# Mutations in a minibinder against a YlxR domain-containing protein

The target was a YlxR domain-containing protein from the Terrabacteria group, and the binder was a 79-residue helical miniprotein.

Target sequence: MKKVPLRMCVVTRNREEKRNLLRIVKTPTGEIQVDTTGKLNGKGAYITKSKEVLEIAKKNKALDRALELEIPESIYEEIEKYI

Starting binder: SFESDKEAKARAKKLIDELVKMVEKDPEKAEEIFFEIVDIADTYGKEVKEFIIKEFGRKAKEHPELKDLYKNFLYDVLN

Computed backbone of the complex, before any changes:
């Protein structure tokens, strides 16, 4: 059986299949984007595609720490589209 | 918003140097660094991936404490 790529969810610290995670990117210009392609350049952070995980991320600032800047509310709203 | 392959290679090399420092001292930080290296190798295409394979491999030869992480890296980024 072919191996499925794993990444770590920044909220849970669990290793999960990449396809079950959403990639959030800080681009080289410092902009935060939701990346559904896996090819956007920059520093990536992954979170589980889950409402529960997203709510924890908002409260504990896991994405802010991972990407080293404040995550705009509009990004959390965009993430919700894919959960 | 495009980061060049040259800049990505430099960032990866810096992360590999940091991994050498952290692998035994702070395993949780080392794991974060490891997955960042994997993400760069997966994101930027073949030339950057090949650079990372070579540079990480070179460091793993010099630093035996990296050998298991390097094996895991190859397993992740190669079929």
């Amino acid at each position: 059986m072919k191996k499925v790529p794993l990444r770590m969810c920044v909220v849970t610290r669990n290793r999960e299949e990449k396809r079950n995670l959403l990639r959030i990117v800080k681009t080289p210009t410092g902009e935060i984007q939701v990346d559904t392609t896996g090819k956007l350049n920059g520093k990536g952070a992954y979170i589980t595609k889950s409402k529960e995980v997203l709510e924890i991320a908002k409260k504990n600032k896991a994405l802010d720490r991972a990407l080293e800047l404040e995550i705009p509310e509009s990004i959390y709203e965009e993430i919700e589209k894919y959960i | 918003s495009f980061e060049s392959d040259k800049e990505a290679k430099a960032r990866a090399k810096k992360l590999i140097d940091e991994l050498v420092k952290m692998v035994e001292k702070d395993p949780e930080k080392a794991e974060e660094i490891f997955f960042e290296i994997v993400d760069i190798a997966d994101t930027y295409g073949k030339e950057v991936k090949e650079f990372i394979i070579k540079e990480f491999g070179r460091k793993a030869k010099e630093h035996p404490e990296l050998k298991d992480l390097y094996k895991n890296f190859l397993y992740d980024v190669l079929n």

The target site consisted mainly of strands and loops. It combined basic residues (R7, R13, R15, K18, R23, K43) with M8, Y46 and loops around P28 and N41. All structures and binding effects below were computed, not measured.

## 1. S1T, E3W, E28L

Taken together, S1T, E3W and E28L were predicted to disfavor binding. E3 had rested on target P28 and formed a backbone hydrogen bond with N41, whereas the bulkier W3 only grazed that region. Binder R11 also lost its hydrogen bond to target G42 and approached the like-charged K43. T1 and L28 remained peripheral.

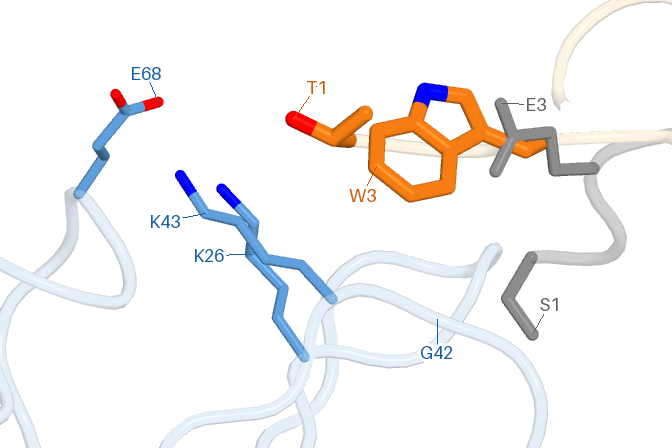
E3W and S1T near target K26, G42 and K43, with the old binder overlaid on the new pose (old side chains gray, new orange, target residues blue). In every panel, a dashed line is a polar contact in that particular model; a bond that most other predictions lack is treated as absent in the text.

## 2. Y44N, I52L, Y75K

The binder was changed by Y44N, I52L and Y75K, and predicted binding was impaired. The pose shifted. The smaller N44 kept neither tyrosine's packing on target N41 nor its hydrogen bond to the G42 backbone. K75 lost the contact with target K3, and position 52 stayed outside the interface.

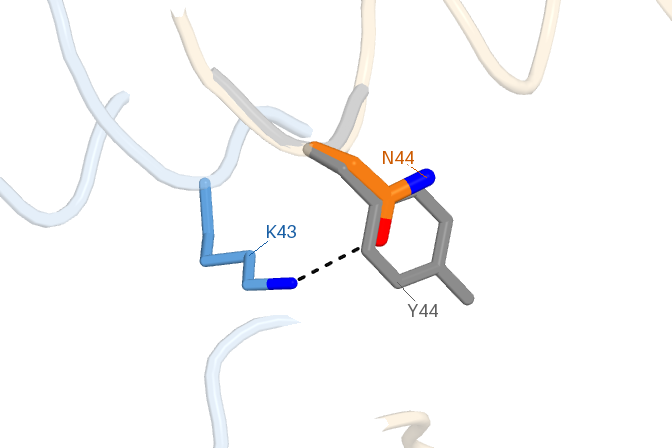
Y44N near target K43, with the old binder overlaid on the new pose.

## 3. E28D, F35Q

In the model, E28D with F35Q weakened the interface. The F35 ring had lain against target R7, M8 and R15. Q35 hydrogen-bonded to the M8 backbone but packed only on M8, and binder D76 switched its salt bridge from R7 to R15. A new backbone hydrogen bond between D28 and target R13 apparently did not compensate.

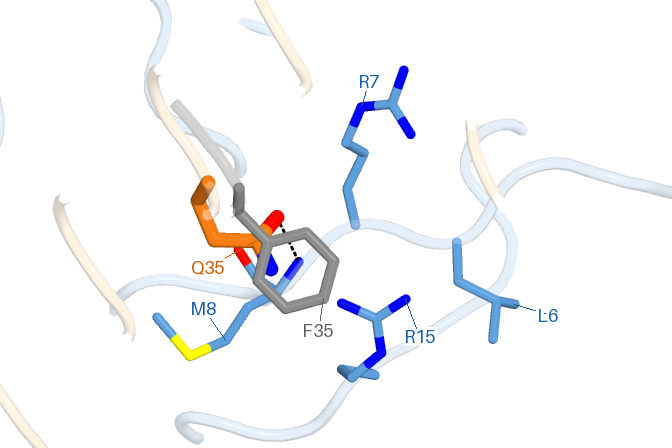
F35Q with target R7, M8 and R15.

## 4. E3Q, F35Q, D42S

Combining E3Q, F35Q and D42S sharply lowered predicted affinity, and no reliable pose emerged. Besides the F35 ring, this mutant lacked the D42 carboxylate that had paired with target R7 and K18, a plausible further cost.

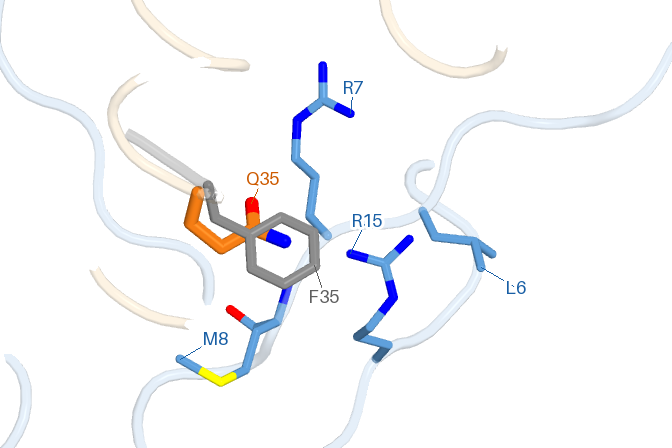
F35Q beside target L6, R7, M8 and R15.

## 5. Y44H, N79Q

As a pair, Y44H and N79Q appeared to favor binding in the model. Histidine, also a ring able to donate a hydrogen bond, preserved tyrosine's contacts with target N41 and G42, while Q79 merely brushed K3. The gain may have arisen at the binder's N-terminus, where F2 now packed on target L40 and E3 paired backbone to backbone with N41. Both mutations were carried forward.

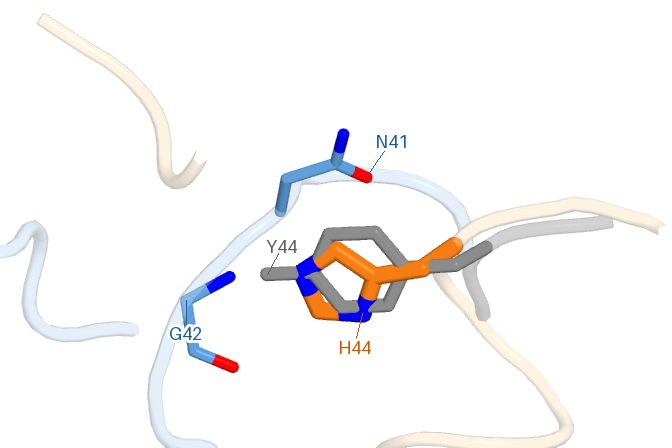
Y44H with target N41 and G42.

## 6. F2Y, E3D, R11V

With F2Y, E3D and R11V, the computed result was poorer binding than in the best design so far. F2 had nestled among target T27, Q33, L40 and N41, E3 had lain along N41, and R11 had bonded to the G42 backbone. None of their replacements held a stable contact, suggesting that this end of the binder had come away.

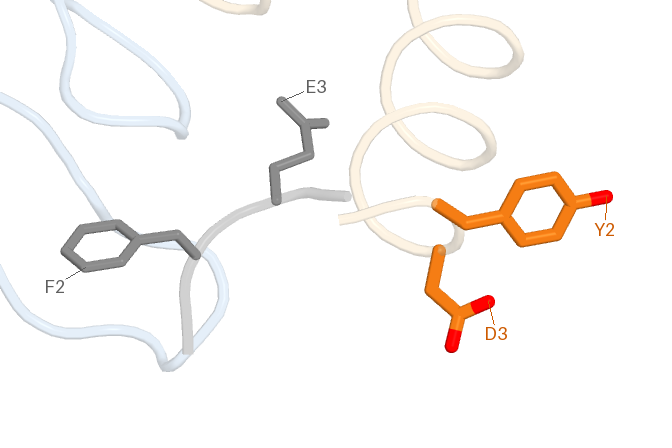
E3D and F2Y, with the old binder overlaid on the new pose and no target residue near enough to draw.

## 7. K13R, E32D, G45Q

The model indicated that K13R, E32D and G45Q strengthened the interface. The shorter D32 kept the salt bridge to target R13 but gave up glutamate's packing there, and binder positions 13 and 45 made no lasting contact. Elsewhere, binder V38 gained packing on target R7, and T43 engaged R23 and G38. Helix 2 may have seated better, although no single mutation could be credited. All three were retained.

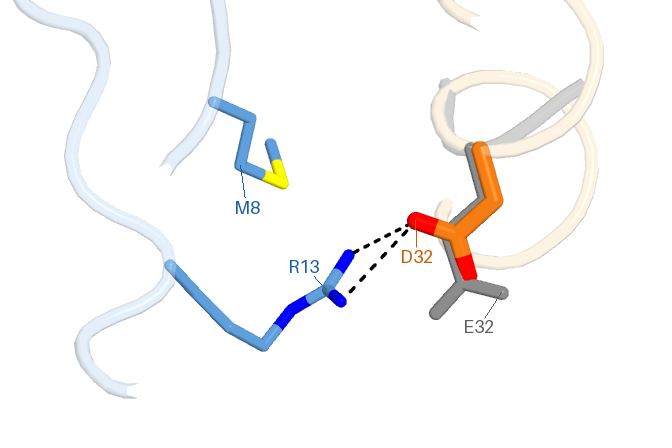
E32D with target M8 and R13.

## 8. D17E, N72R

Introducing D17E and N72R lowered predicted affinity. Position 17 stayed clear of the target, while R72 brought a positive charge close to target R15, where asparagine had made no contact. Repulsion was one possible cause, but binder S1 and F2 also lost contacts with target T29, T27 and Q33.

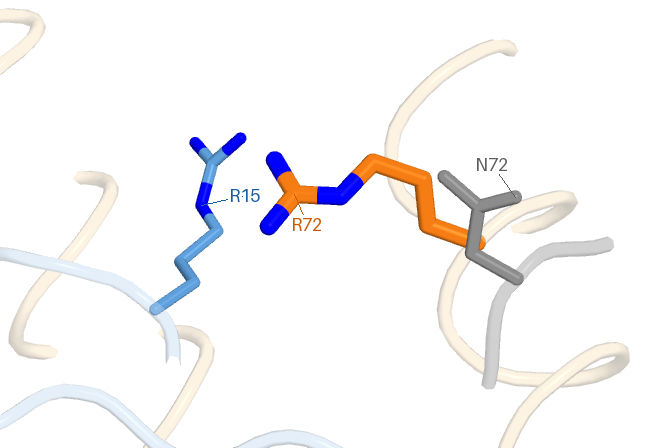
N72R beside target R15.

## 9. S1A, E7I, R11Q

Together, S1A, E7I and R11Q were predicted to disfavor binding strongly. None of the new residues engaged the target. The backbone hydrogen bond between S1 and target T29 disappeared, as did R11's contacts with G42 and K43 and much of F2's packing. Glutamine may have been too short to replace arginine.

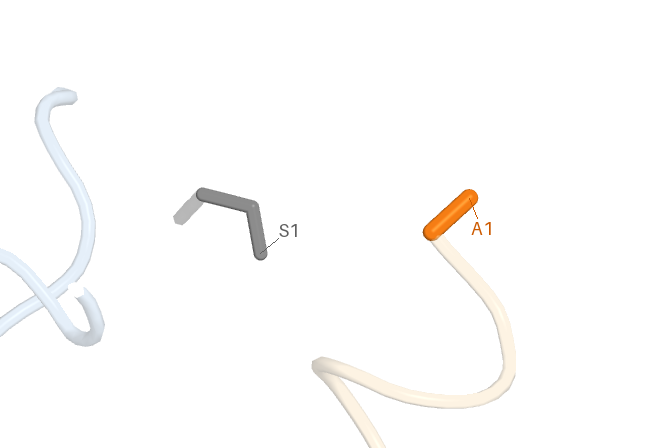
S1A, with the old binder overlaid on the new pose and no target residue near enough to draw.

## 10. K6A, D17E

K6A and D17E had essentially no net effect on predicted binding. Neither position contacted the target before or after, although binder E7 gained packing on target P28. This tolerance of D17E suggested that N72R had contributed to the decline in mutant 8. The pair was not adopted.

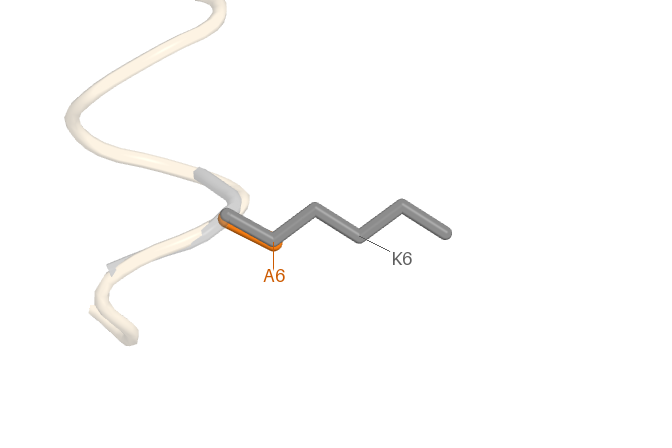
K6A, with no target residue near enough to draw.

## 11. D32E, D42F, D76W

According to the model, D32E, D42F and D76W severely weakened the interface, leaving no dependable pose. D32E restored a residue that had already paired with target R13. The likelier cause was placing bulky, uncharged rings at positions 42 and 76, whose aspartates had both formed salt bridges with target R7.

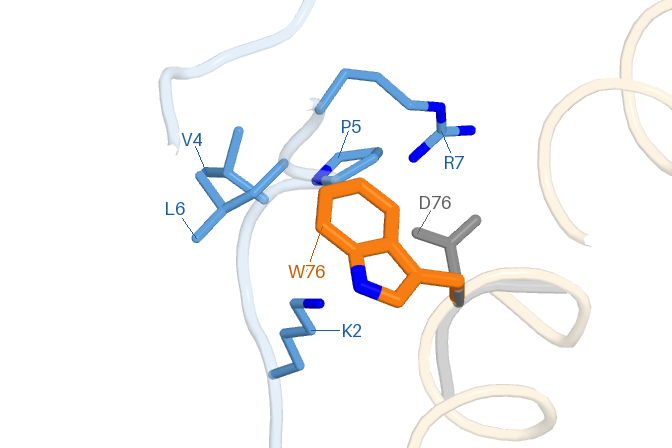
D76W near target P5, L6 and R7, with the mutant overlaid on the earlier design's pose.

## 12. E31D, E36N, V38A

E31D, E36N and V38A greatly reduced expected affinity. Each shortened a side chain on helix 2. D31 still paired with target R15 but no longer packed on M8, N36 lost K43, and A38 scarcely reached R7. Binder S1 and F2 also shed contacts, so the cost probably extended beyond this helix.

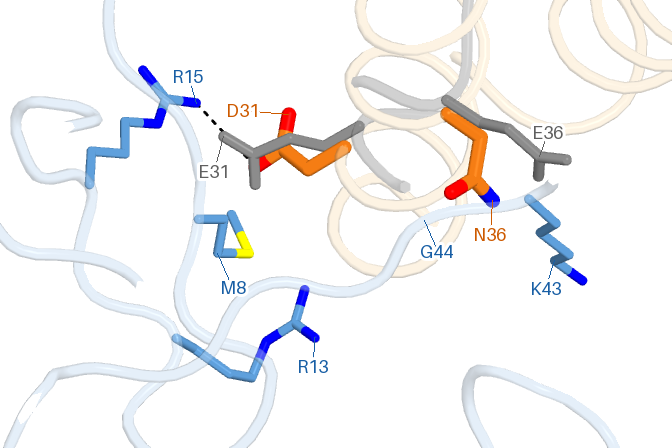
E31D and E36N with target M8, R15, K43 and G44.

## 13. K6A, N72R, Y75K

As a set, K6A, N72R and Y75K were predicted to favor binding, which the contacts did not readily explain. A6 and K75 lay off the interface, Y75 having only grazed target K2, and R72 again sat near target R15. Binder E7 gained packing on target P28, while E31 and V38 lost packing on M8 and R7. N72R and Y75K had each appeared in poorer mutants, so their effects may depend on context. All three mutations joined the best design so far.

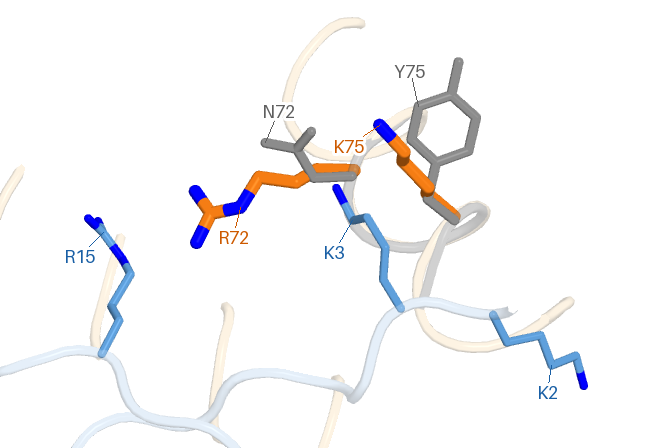
Y75K and N72R with target K2, K3 and R15.

## 14. F2W, V38P

After F2W and V38P, modelled binding was impaired. W2 kept phenylalanine's contacts and added target V25, and P38 packed on R7, which valine had only grazed. However, binder E36 lost target K43, and T43 lost its hydrogen bond to R23. Proline, which lacks a backbone NH, may have distorted helix 2.

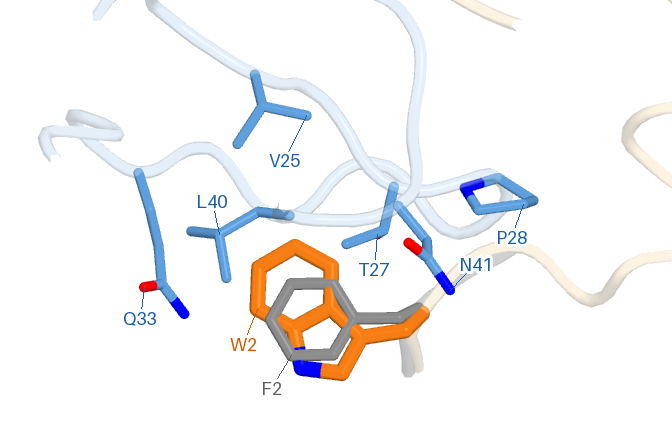
F2W among target V25, T27, Q33, L40 and N41.

## 15. R11Q, E31Y

In the model, R11Q with E31Y weakened the interface so much that no trustworthy pose was found. The mutations removed the arginine that had bonded to target G42 and the carboxylate that had paired with R15, so both ends of the interface may have suffered.

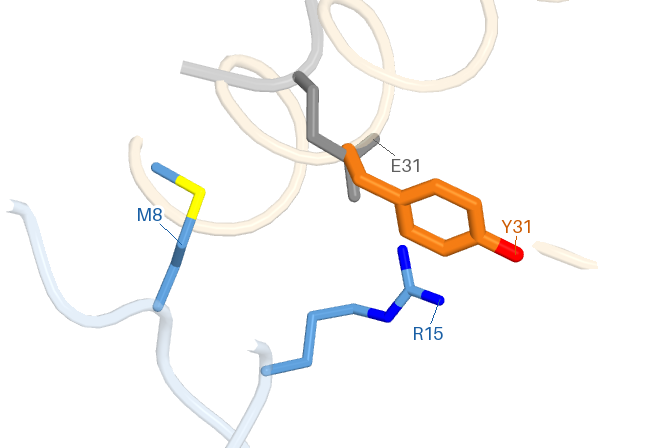
E31Y beside target M8 and R15.

## 16. E7Q, E31L, D76Y

The combination of E7Q, E31L and D76Y lowered predicted affinity substantially. L31 and Y76 could not form the former salt bridges to target R15 and R7, and Y76's packing on L6 seemed a poor substitute. Q7 only skimmed target P28, and binder T43 and H44 lost their hydrogen bonds to R23 and G42.

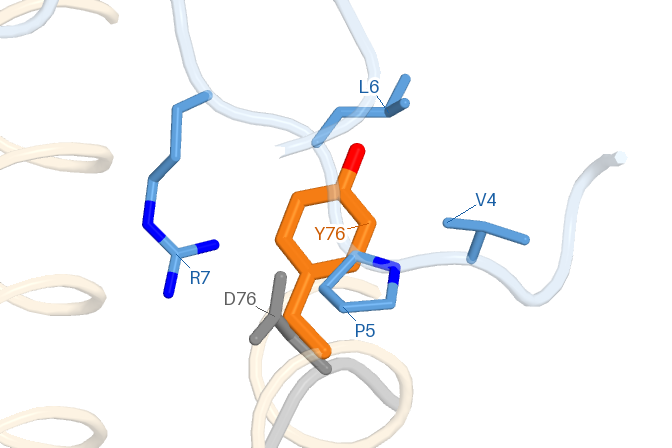
D76Y with target P5, L6 and R7.

## 17. E7R, E28D, D76P

Jointly, E7R, E28D and D76P appeared highly unfavorable in the model, giving no reliable pose. E7R reversed a charge beside target P28, while D76P removed a partner of target R7 and put proline into helix 4. E28 had made only marginal contact with target R13.

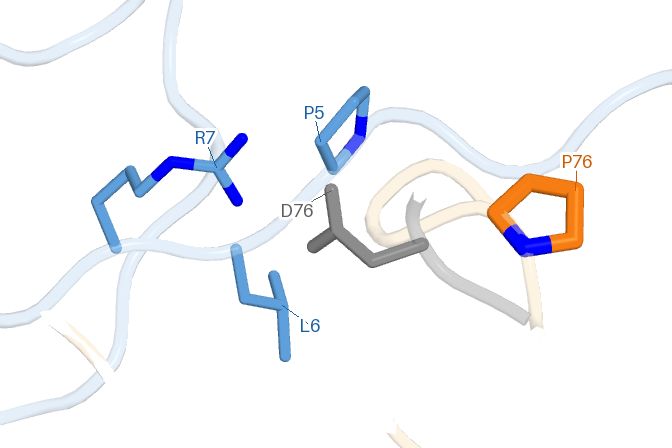
D76P near target P5, L6 and R7, with the mutant overlaid on the earlier design's pose.

## The best design and what the target favors

Mutant 13 was the best overall, carrying K6A, K13R, E32D, Y44H, G45Q, N72R, Y75K and N79Q. Its interface was modelled with confidence, and it was predicted to bind far better than the starting design.

Final binder: SFESDAEAKARARKLIDELVKMVEKDPEKAEDIFFEIVDIADTHQKEVKEFIIKEFGRKAKEHPELKDLYKRFLKDVLQ

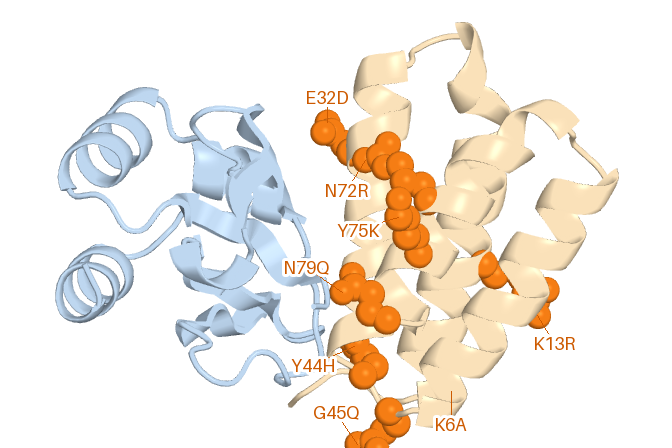
The final complex, with the target pale blue, the binder pale orange and side chains that differ from the start as orange spheres.

The predictions favored acidic binder residues facing the target's basic ones: E31 against R15, D32 against R13, D39 against R23, D42 against R7 and K18, and D76 against R7. Among these, the aromatic F35 covered target R7, M8 and R15.

They also favored a close fit to the target's loops. Binder F2 supplied a hydrophobic ring against T27, Q33 and L40, and E3 lay along N41. The long side chain of R11 and a hydrogen-bonding ring at position 44 both reached the G42 backbone.

Because mutations came in groups, individual contributions remained inferences. With that caveat, the predictions argued against removing the acids at binder positions 31, 42 and 76, replacing F35 with glutamine, shortening R11, trimming several helix 2 side chains at once, or placing proline in the contacting helices.